Nanobody design against (S)-norcoclaurine synthase

Target, (S)-norcoclaurine synthase from Asteroideae: MFGSLSEEVEVKVSADKAWQLYGTIKLGEIAAKHTLEHIDVIEGDGGVGTIIKVTFKPGSRVSYCKEKFTMIDNDKMVREVEIIEGGYLDFGFTLYRIRIEVKDNPNDETGSSCVVKMTIEYEVKEEAADNTSLATIEPFVVLMKFANEHLLSST

Starting nanobody, numbered sequentially rather than by an antibody scheme: DVQLVESGGGLVQAGGSLGLSCAASGTIASINLMGWYRQAPGKQREMVATSVLGDIIYYADSAKGRFTISRDNAKNTVYLQMNSLKPEDTAVYYCNYADIEYHMPQGEYWGQGTQVTVSS

The predicted pose of the binder on its target:
Amino acid sequence: MFGSLSEEVEVKVSADKAWQLYGTIKLGEIAAKHTLEHIDVIEGDGGVGTIIKVTFKPGSRVSYCKEKFTMIDNDKMVREVEIIEGGYLDFGFTLYRIRIEVKDNPNDETGSSCVVKMTIEYEVKEEAADNTSLATIEPFVVLMKFANEHLLSST
Amino acid sequence: DVQLVESGGGLVQAGGSLGLSCAASGTIASINLMGWYRQAPGKQREMVATSVLGDIIYYADSAKGRFTISRDNAKNTVYLQMNSLKPEDTAVYYCNYADIEYHMPQGEYWGQGTQVTVSS
């Protein structure tokens, strides 16, 4: 059973500036500051093949997961991250992929703003179909809120 | 560890207005979602409106322009103002609270529900 959810947010910084955060492991540092216990780099230097361990708050339903950076296209400003251990995989998910895209704002020809899109794509085993509702987009909207606040404060 | 207390349901004529409120108490996360869902007889529960941090707001298409969600973060209370009510808005309305983490809600709670009945 396949599913996909996405949200877009406009931010008043250039696409290049937004990509310096959204296209790199620095986005994980924002997440660790606000919504996680901590993030550790297990392998790699932030490029394709990098594996991070995400640790959630004590007593959480999920204690950790490992995510792998599976695709980074700096020219198109698109990257993908997949859960490879723990997290949703413990709840009957066979795929959980996060796609991060930064695009020029079509309504702003000055280049002083951009659009950030976060997409989740997932697959759930038929016997675990009731767990499909665990996949929601709101946590990524919260992440974009804090990330965009960071970008605007550093202008 | 979160308790939700709903109020404001009832019977109203079509075209009328009704306000719902829901107060959360207990162990309240600093980043949380509060919102309203509804379920009509024989239908699936559906989202009506949600709010994260008071300024990230979503509405179902059926609610846009007629319903307004707001929250008082100091009181951990969410409100739903429903205007221009229609018979098809008749449902049990449920308050929802969720802790928000990176990519997975870690705690989710529901109120007991409050009946809203819109007569034609």

All structures and binding outcomes here came from a structure prediction model, not from measurement.

1. E101S/H103L/Q106E, all in CDR3, left the nanobody about as likely to bind, by the model, so the starting design remained the current lead. Ser101 gave up a salt bridge to target Lys57, and Leu103 traded a hydrogen bond to target Glu67 for more aromatic contact. Glu106 formed a salt bridge with target Arg61, so gains and losses may have cancelled.

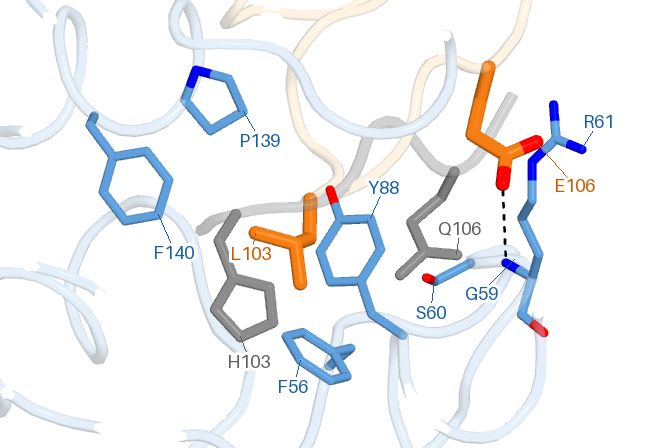
H103L and Q106E near target Phe56, Arg61 and Tyr88, with old side chains gray, new ones orange and target residues blue. Dashes in these pictures mark polar contacts in a single prediction; the text counts only contacts that most of the models share.

2. Y58R/H103L made binding more likely in the model and became the current lead. In CDR2, Tyr58 had only grazed the target, whereas Arg58 formed a salt bridge with its Glu138. Leu103 settled against target Phe56, Ile83 and Tyr96, keeping the backbone hydrogen bond to Tyr88. Both changes looked chemically complementary, but their shares could not be separated.

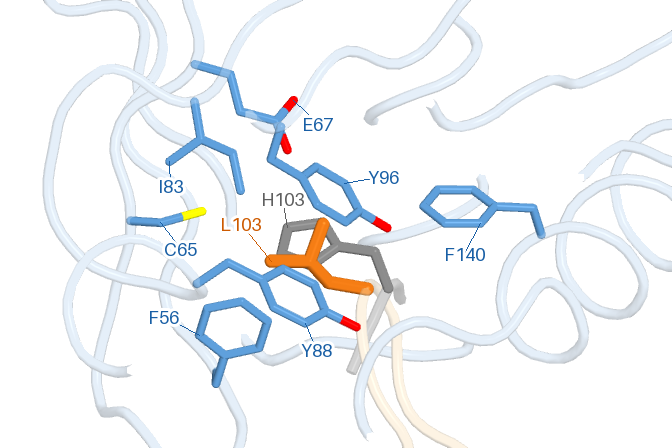
H103L among target Phe56, Glu67, Ile83, Tyr88 and Tyr96.

3. I56V/L103I lowered the predicted chance of binding and was dropped. Val56 in CDR2 kept target Val141 and added Lys145. Ile103, which branches closer to the backbone than leucine, lost target Ile83 and leaned toward Tyr88 and Phe140. Binder Asp55 also came near the like-charged target Glu149. Poorer fit or repulsion could have contributed.

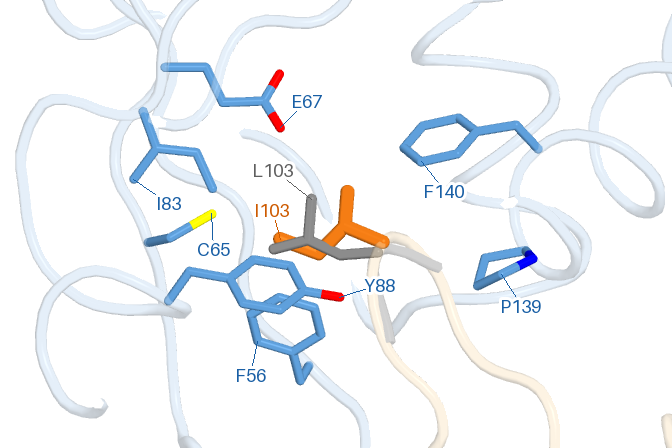
L103I beside target Phe56, Ile83, Tyr88 and Phe140.

4. L53Q/D55R, both in CDR2, was less likely to bind than the current lead, by the model. Leu53 had rested against target Lys145 while Asp55 paired with its charge. Gln53 made no lasting contact, and Arg55 turned to target Phe146 and Glu149. Its new salt bridge apparently did not repay the loss of Lys145 and of binder Glu101's contacts with target Phe56 and Lys57.

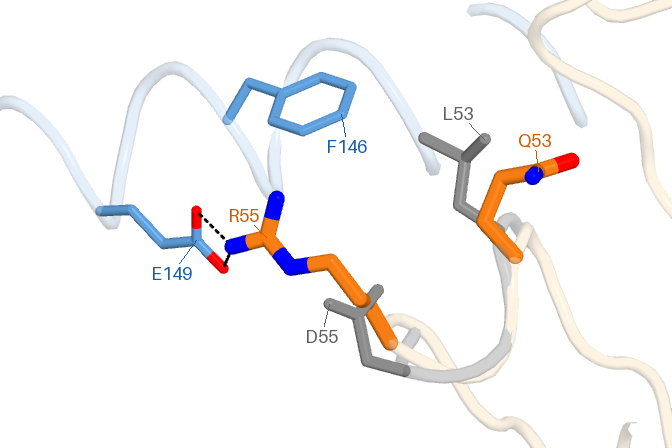
D55R and L53Q with target Phe146 and Glu149, the old binder overlaid on the new pose.

5. With I100N/Y102F in CDR3, predicted binding became less likely, and neither swap was kept. Polar Asn100 lost the hydrophobic contact Ile100 had made with target Val142. Phe102, lacking tyrosine's hydroxyl, no longer hydrogen-bonded to target Glu67 and moved from Leu36, Val54 and Phe56 toward Pro139 and Leu143. Binder Asp55's salt bridge also disappeared.

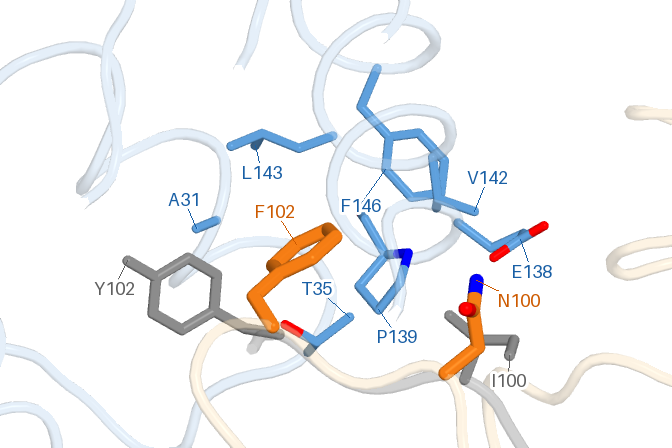
Y102F and I100N near target Ala31, Thr35, Pro139 and Val142.

6. The model rated Y102W/M104F far less likely to bind and could not place it reliably. In the current lead, Tyr102 nestled among target Thr35, Leu36, Val54 and Phe56, while flexible Met104 lay against target Tyr88 and Phe91. Bulkier rings may not have fitted, but no new contacts could be read to check this.

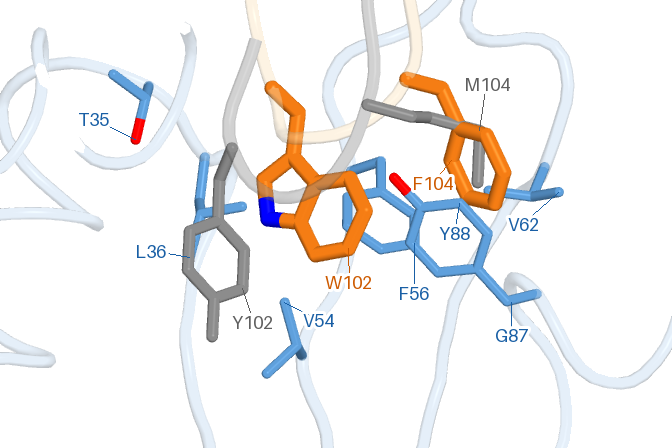
Y102W and M104F near target Leu36, Val54, Phe56 and Tyr88.

7. L53R/D55N reduced the modelled likelihood of binding and was set aside. Arg53 only brushed target Phe146, and neutral Asn55 had no stable partner. Both positions had previously engaged target Lys145, which would be expected to prefer a nearby acid to another positive charge.

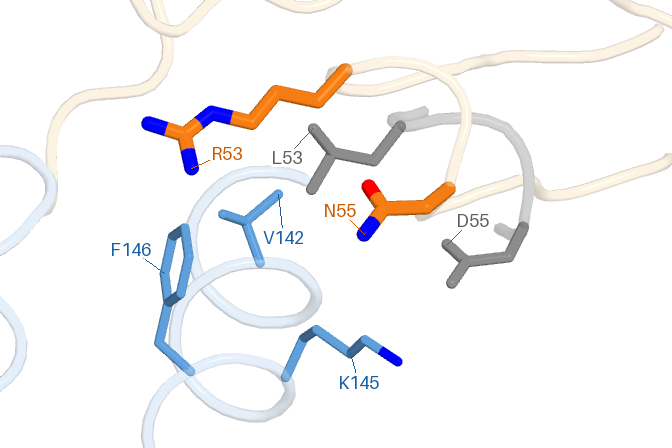
L53R and D55N near target Val142, Lys145 and Phe146.

8. L53S/I56F/M104R came out far less likely to bind, with no dependable predicted pose. The swaps shrank the side chain against target Lys145, enlarged the one against Val141, and put a charge where methionine had met Tyr88 and Phe91. Any of these could have been responsible.

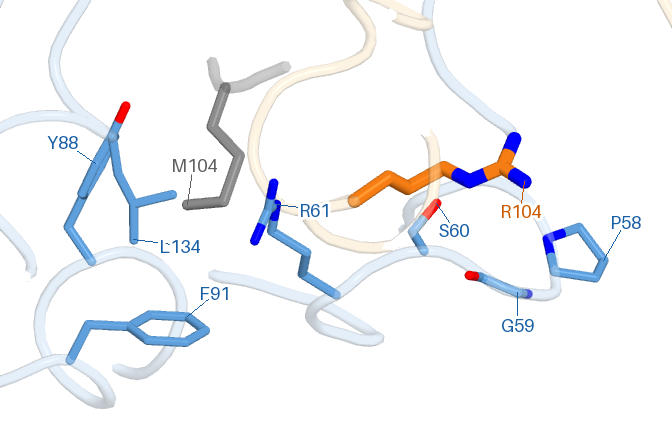
M104R near target Arg61, Tyr88 and Phe91, the variant overlaid on the earlier pose.

9. I100L/Q106E made no real difference to the predicted chance of binding, and the current lead stayed. The pose shifted, with Leu100 keeping target Val142 but exchanging Pro139 for Glu138. Glu106 lost glutamine's contacts with target Ser60 and Arg61, so an acid here did not guarantee a salt bridge.

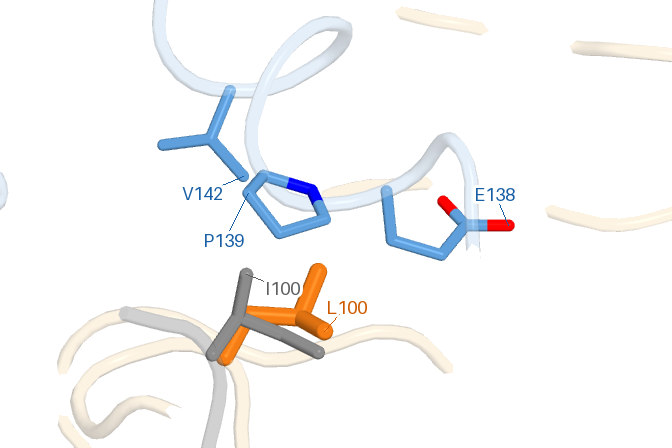
I100L beside target Glu138, Pro139 and Val142.

10. D55N/L103A was less likely to bind, by the model, and was discarded. Asn55 could not sustain the salt bridge to target Lys145. Ala103 kept target Phe56 and the backbone hydrogen bond to Tyr88 but fell short of Ile83 and Tyr96, probably leaving that hydrophobic pocket underfilled.

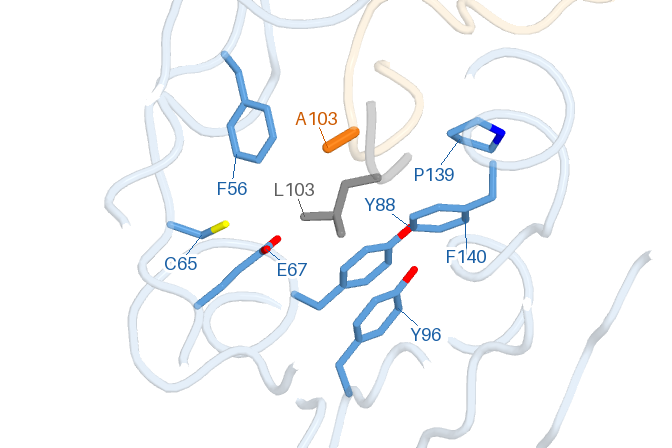
L103A among target Phe56, Tyr88 and Tyr96.

11. V52I/I100F/Q106E raised the predicted likelihood of binding, and all three swaps entered the current lead. In CDR2, the longer Ile52 sat against target Glu138 and Val142, which valine had hardly reached. Phe100 spanned target Glu138, Pro139 and Val142, while Glu106 hydrogen-bonded to Ser60 and Arg61. Fuller coverage of the helix carrying Val142 was a plausible cause, though no swap was tested alone.

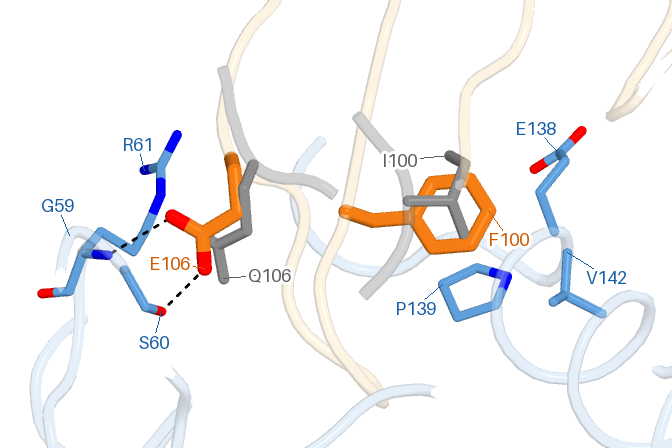
Q106E and I100F with target Ser60, Arg61, Glu138, Pro139 and Val142.

12. After D55S/E106L, the model found binding far less likely, and the candidate was dropped. Ser55 lost the salt bridge to target Lys145, and binder Leu53 lost that residue too. Leu106 kept its backbone bond to target Arg61 but could offer the loop no side-chain hydrogen bonds. Weakening both polar attachments together may explain the large drop.

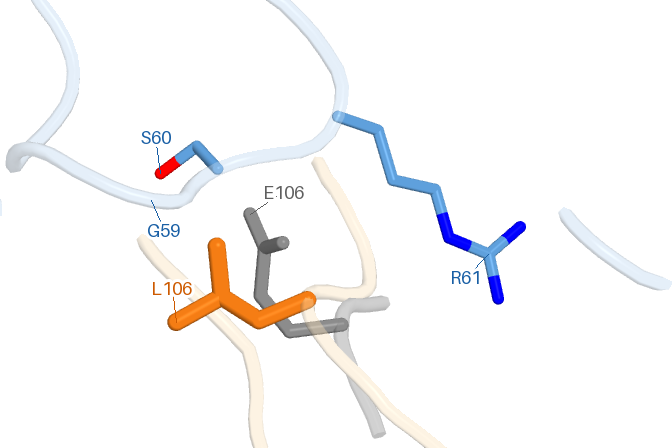
E106L beside target Gly59, Ser60 and Arg61.

13. E101I/M104Y was about as likely to bind as the current lead, by the model, and was not adopted. Ile101 kept target Phe56 but lost Lys57. Tyr104 retained target Tyr88 and reached Cys65, Ile83 and Gly87 in place of Arg61 and Phe91. Position 104 could thus hold a ring, which cast suspicion on Trp102 in candidate 6.

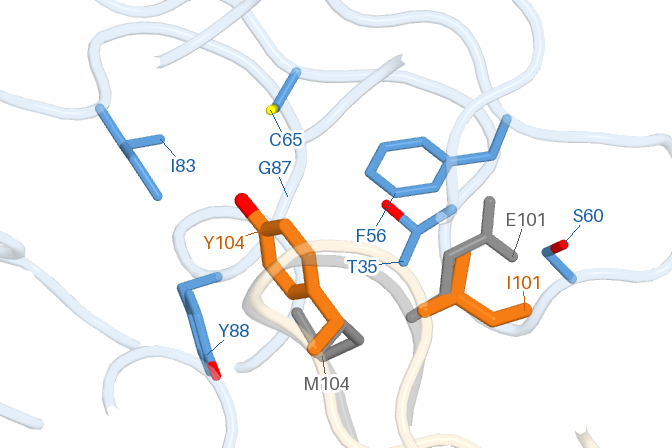
M104Y and E101I near target Phe56, Cys65, Ile83 and Tyr88.

14. A29S/F100L left the predicted odds of binding essentially level, so the current lead stood. Position 29 in CDR1 had no lasting target contact before or after. Leu100 lost target Pro139 but held Glu138 and Val142, suggesting that an aromatic ring was not essential there.

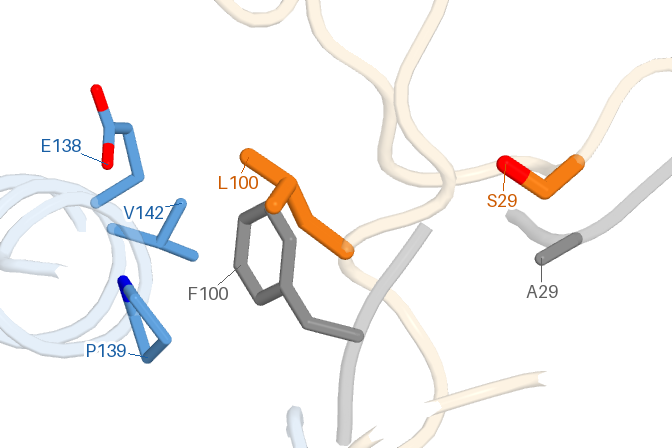
F100L and A29S, shown with target Glu138, Pro139 and Val142.

15. I56Y/Y102L made binding far less likely, by the model, and yielded no trustworthy pose. Leucine could supply neither Tyr102's ring against target Phe56 nor its hydrogen bond to Glu67. Tyr56 may also have been too bulky beside target Val141 and Lys145, as Phe56 may have been in binder candidate 8.

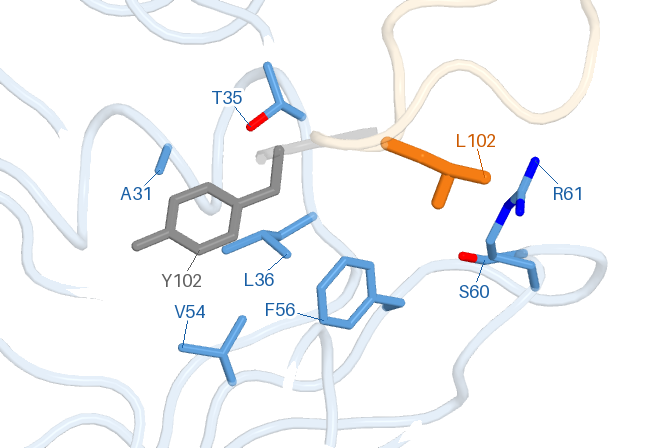
Y102L near target Ala31, Leu36, Val54 and Phe56, the variant overlaid on the earlier pose.

16. L53G/D55Y/Y102W sharply cut the predicted likelihood of binding, and its placement was uncertain. It removed the leucine and aspartate that had engaged target Lys145 and replaced the tyrosine bonded to target Glu67. Disturbing both regions left the cause unresolved.

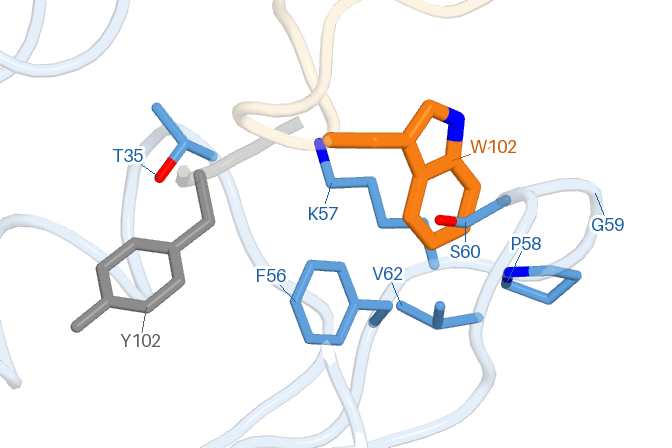
Y102W near target Thr35, Phe56 and Lys57, the variant overlaid on the earlier pose.

17. E101S/P105S, both in CDR3, was far more likely to bind, by the model, and became the current lead. Ser101 kept target Phe56 and let go of Lys57. Ser105 preserved proline's contacts with target Arg61 and Leu134 while adding hydrogen bonds to the backbone of Ser133 and Leu134. Serine has a hydroxyl and a backbone NH that proline lacks, which could explain the gain, although E101S may have contributed.

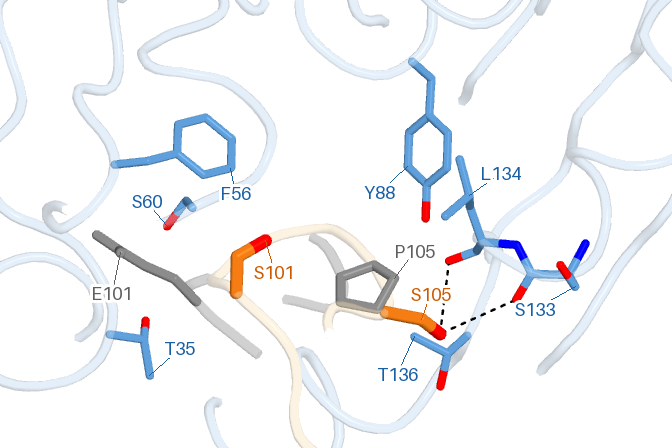
P105S and E101S near target Phe56, Ser133 and Leu134.

18. F100L/S105P/G107A proved far less likely to bind in the model and was not kept. Leu100 retained only target Val142, and Ala107 merely skimmed Arg61. Pro105 lay against target Tyr88, Phe91 and Leu134 but lost serine's hydrogen bonds. Since F100L had been tolerated in candidate 14, this pointed toward Ser105, without clearing G107A.

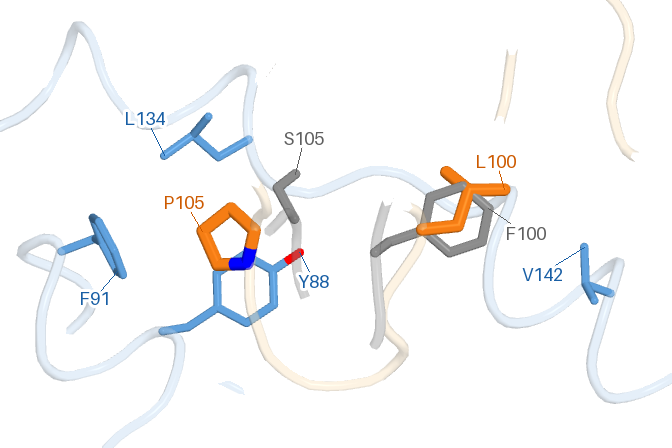
S105P and F100L with target Tyr88, Phe91, Leu134 and Val142, the old binder overlaid on the new pose.

Candidate 17 was the best overall, carrying V52I/Y58R/I100F/E101S/H103L/P105S/Q106E. By the model, it was far more likely to bind than the starting design, and its interface was confidently predicted.

Final nanobody: DVQLVESGGGLVQAGGSLGLSCAASGTIASINLMGWYRQAPGKQREMVATSILGDIIRYADSAKGRFTISRDNAKNTVYLQMNSLKPEDTAVYYCNYADFSYLMSEGEYWGQGTQVTVSS

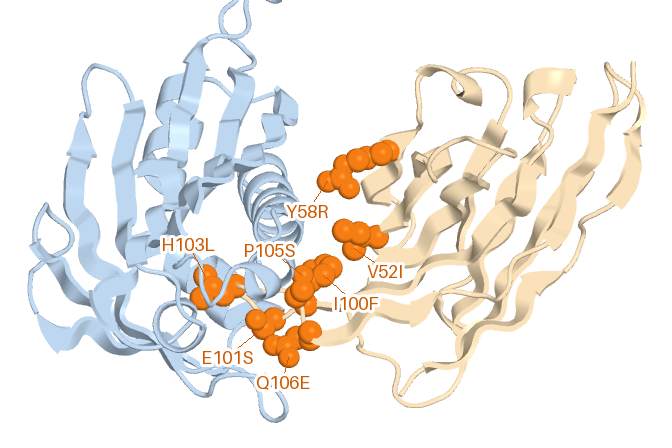
The final complex, with the target pale blue, the binder pale orange and the changed side chains as orange spheres.

The predictions favored a CDR3 that combined hydrophobic filling with hydrogen bonds. Binder Tyr102 sat against target Leu36, Val54 and Phe56 and bonded to Glu67. Leu103 reached target Ile83 and Tyr96, and Met104 covered Tyr88 and Phe91, with tyrosine tolerated at 104. Small, polar Ser105 suited the target backbone at Ser133 and Leu134, while glutamate or glutamine at 106 could bond to the Ser60–Arg61 loop. Position 101 did not need a charge.

Along the target helix from Glu138 to Phe146, the model favored hydrophobic side chains at binder positions 31, 33, 52, 53, 56 and 100. These were flanked by complementary charges, with binder Asp55 facing target Lys145 and binder Arg58 facing target Glu7 and Glu138.

The predictions argued against replacing binder Tyr102, Asp55 or Leu53, placing an aromatic at 56, using alanine or isoleucine at 103, or restoring proline at 105. Because every candidate combined swaps, each of these preferences remained an inference.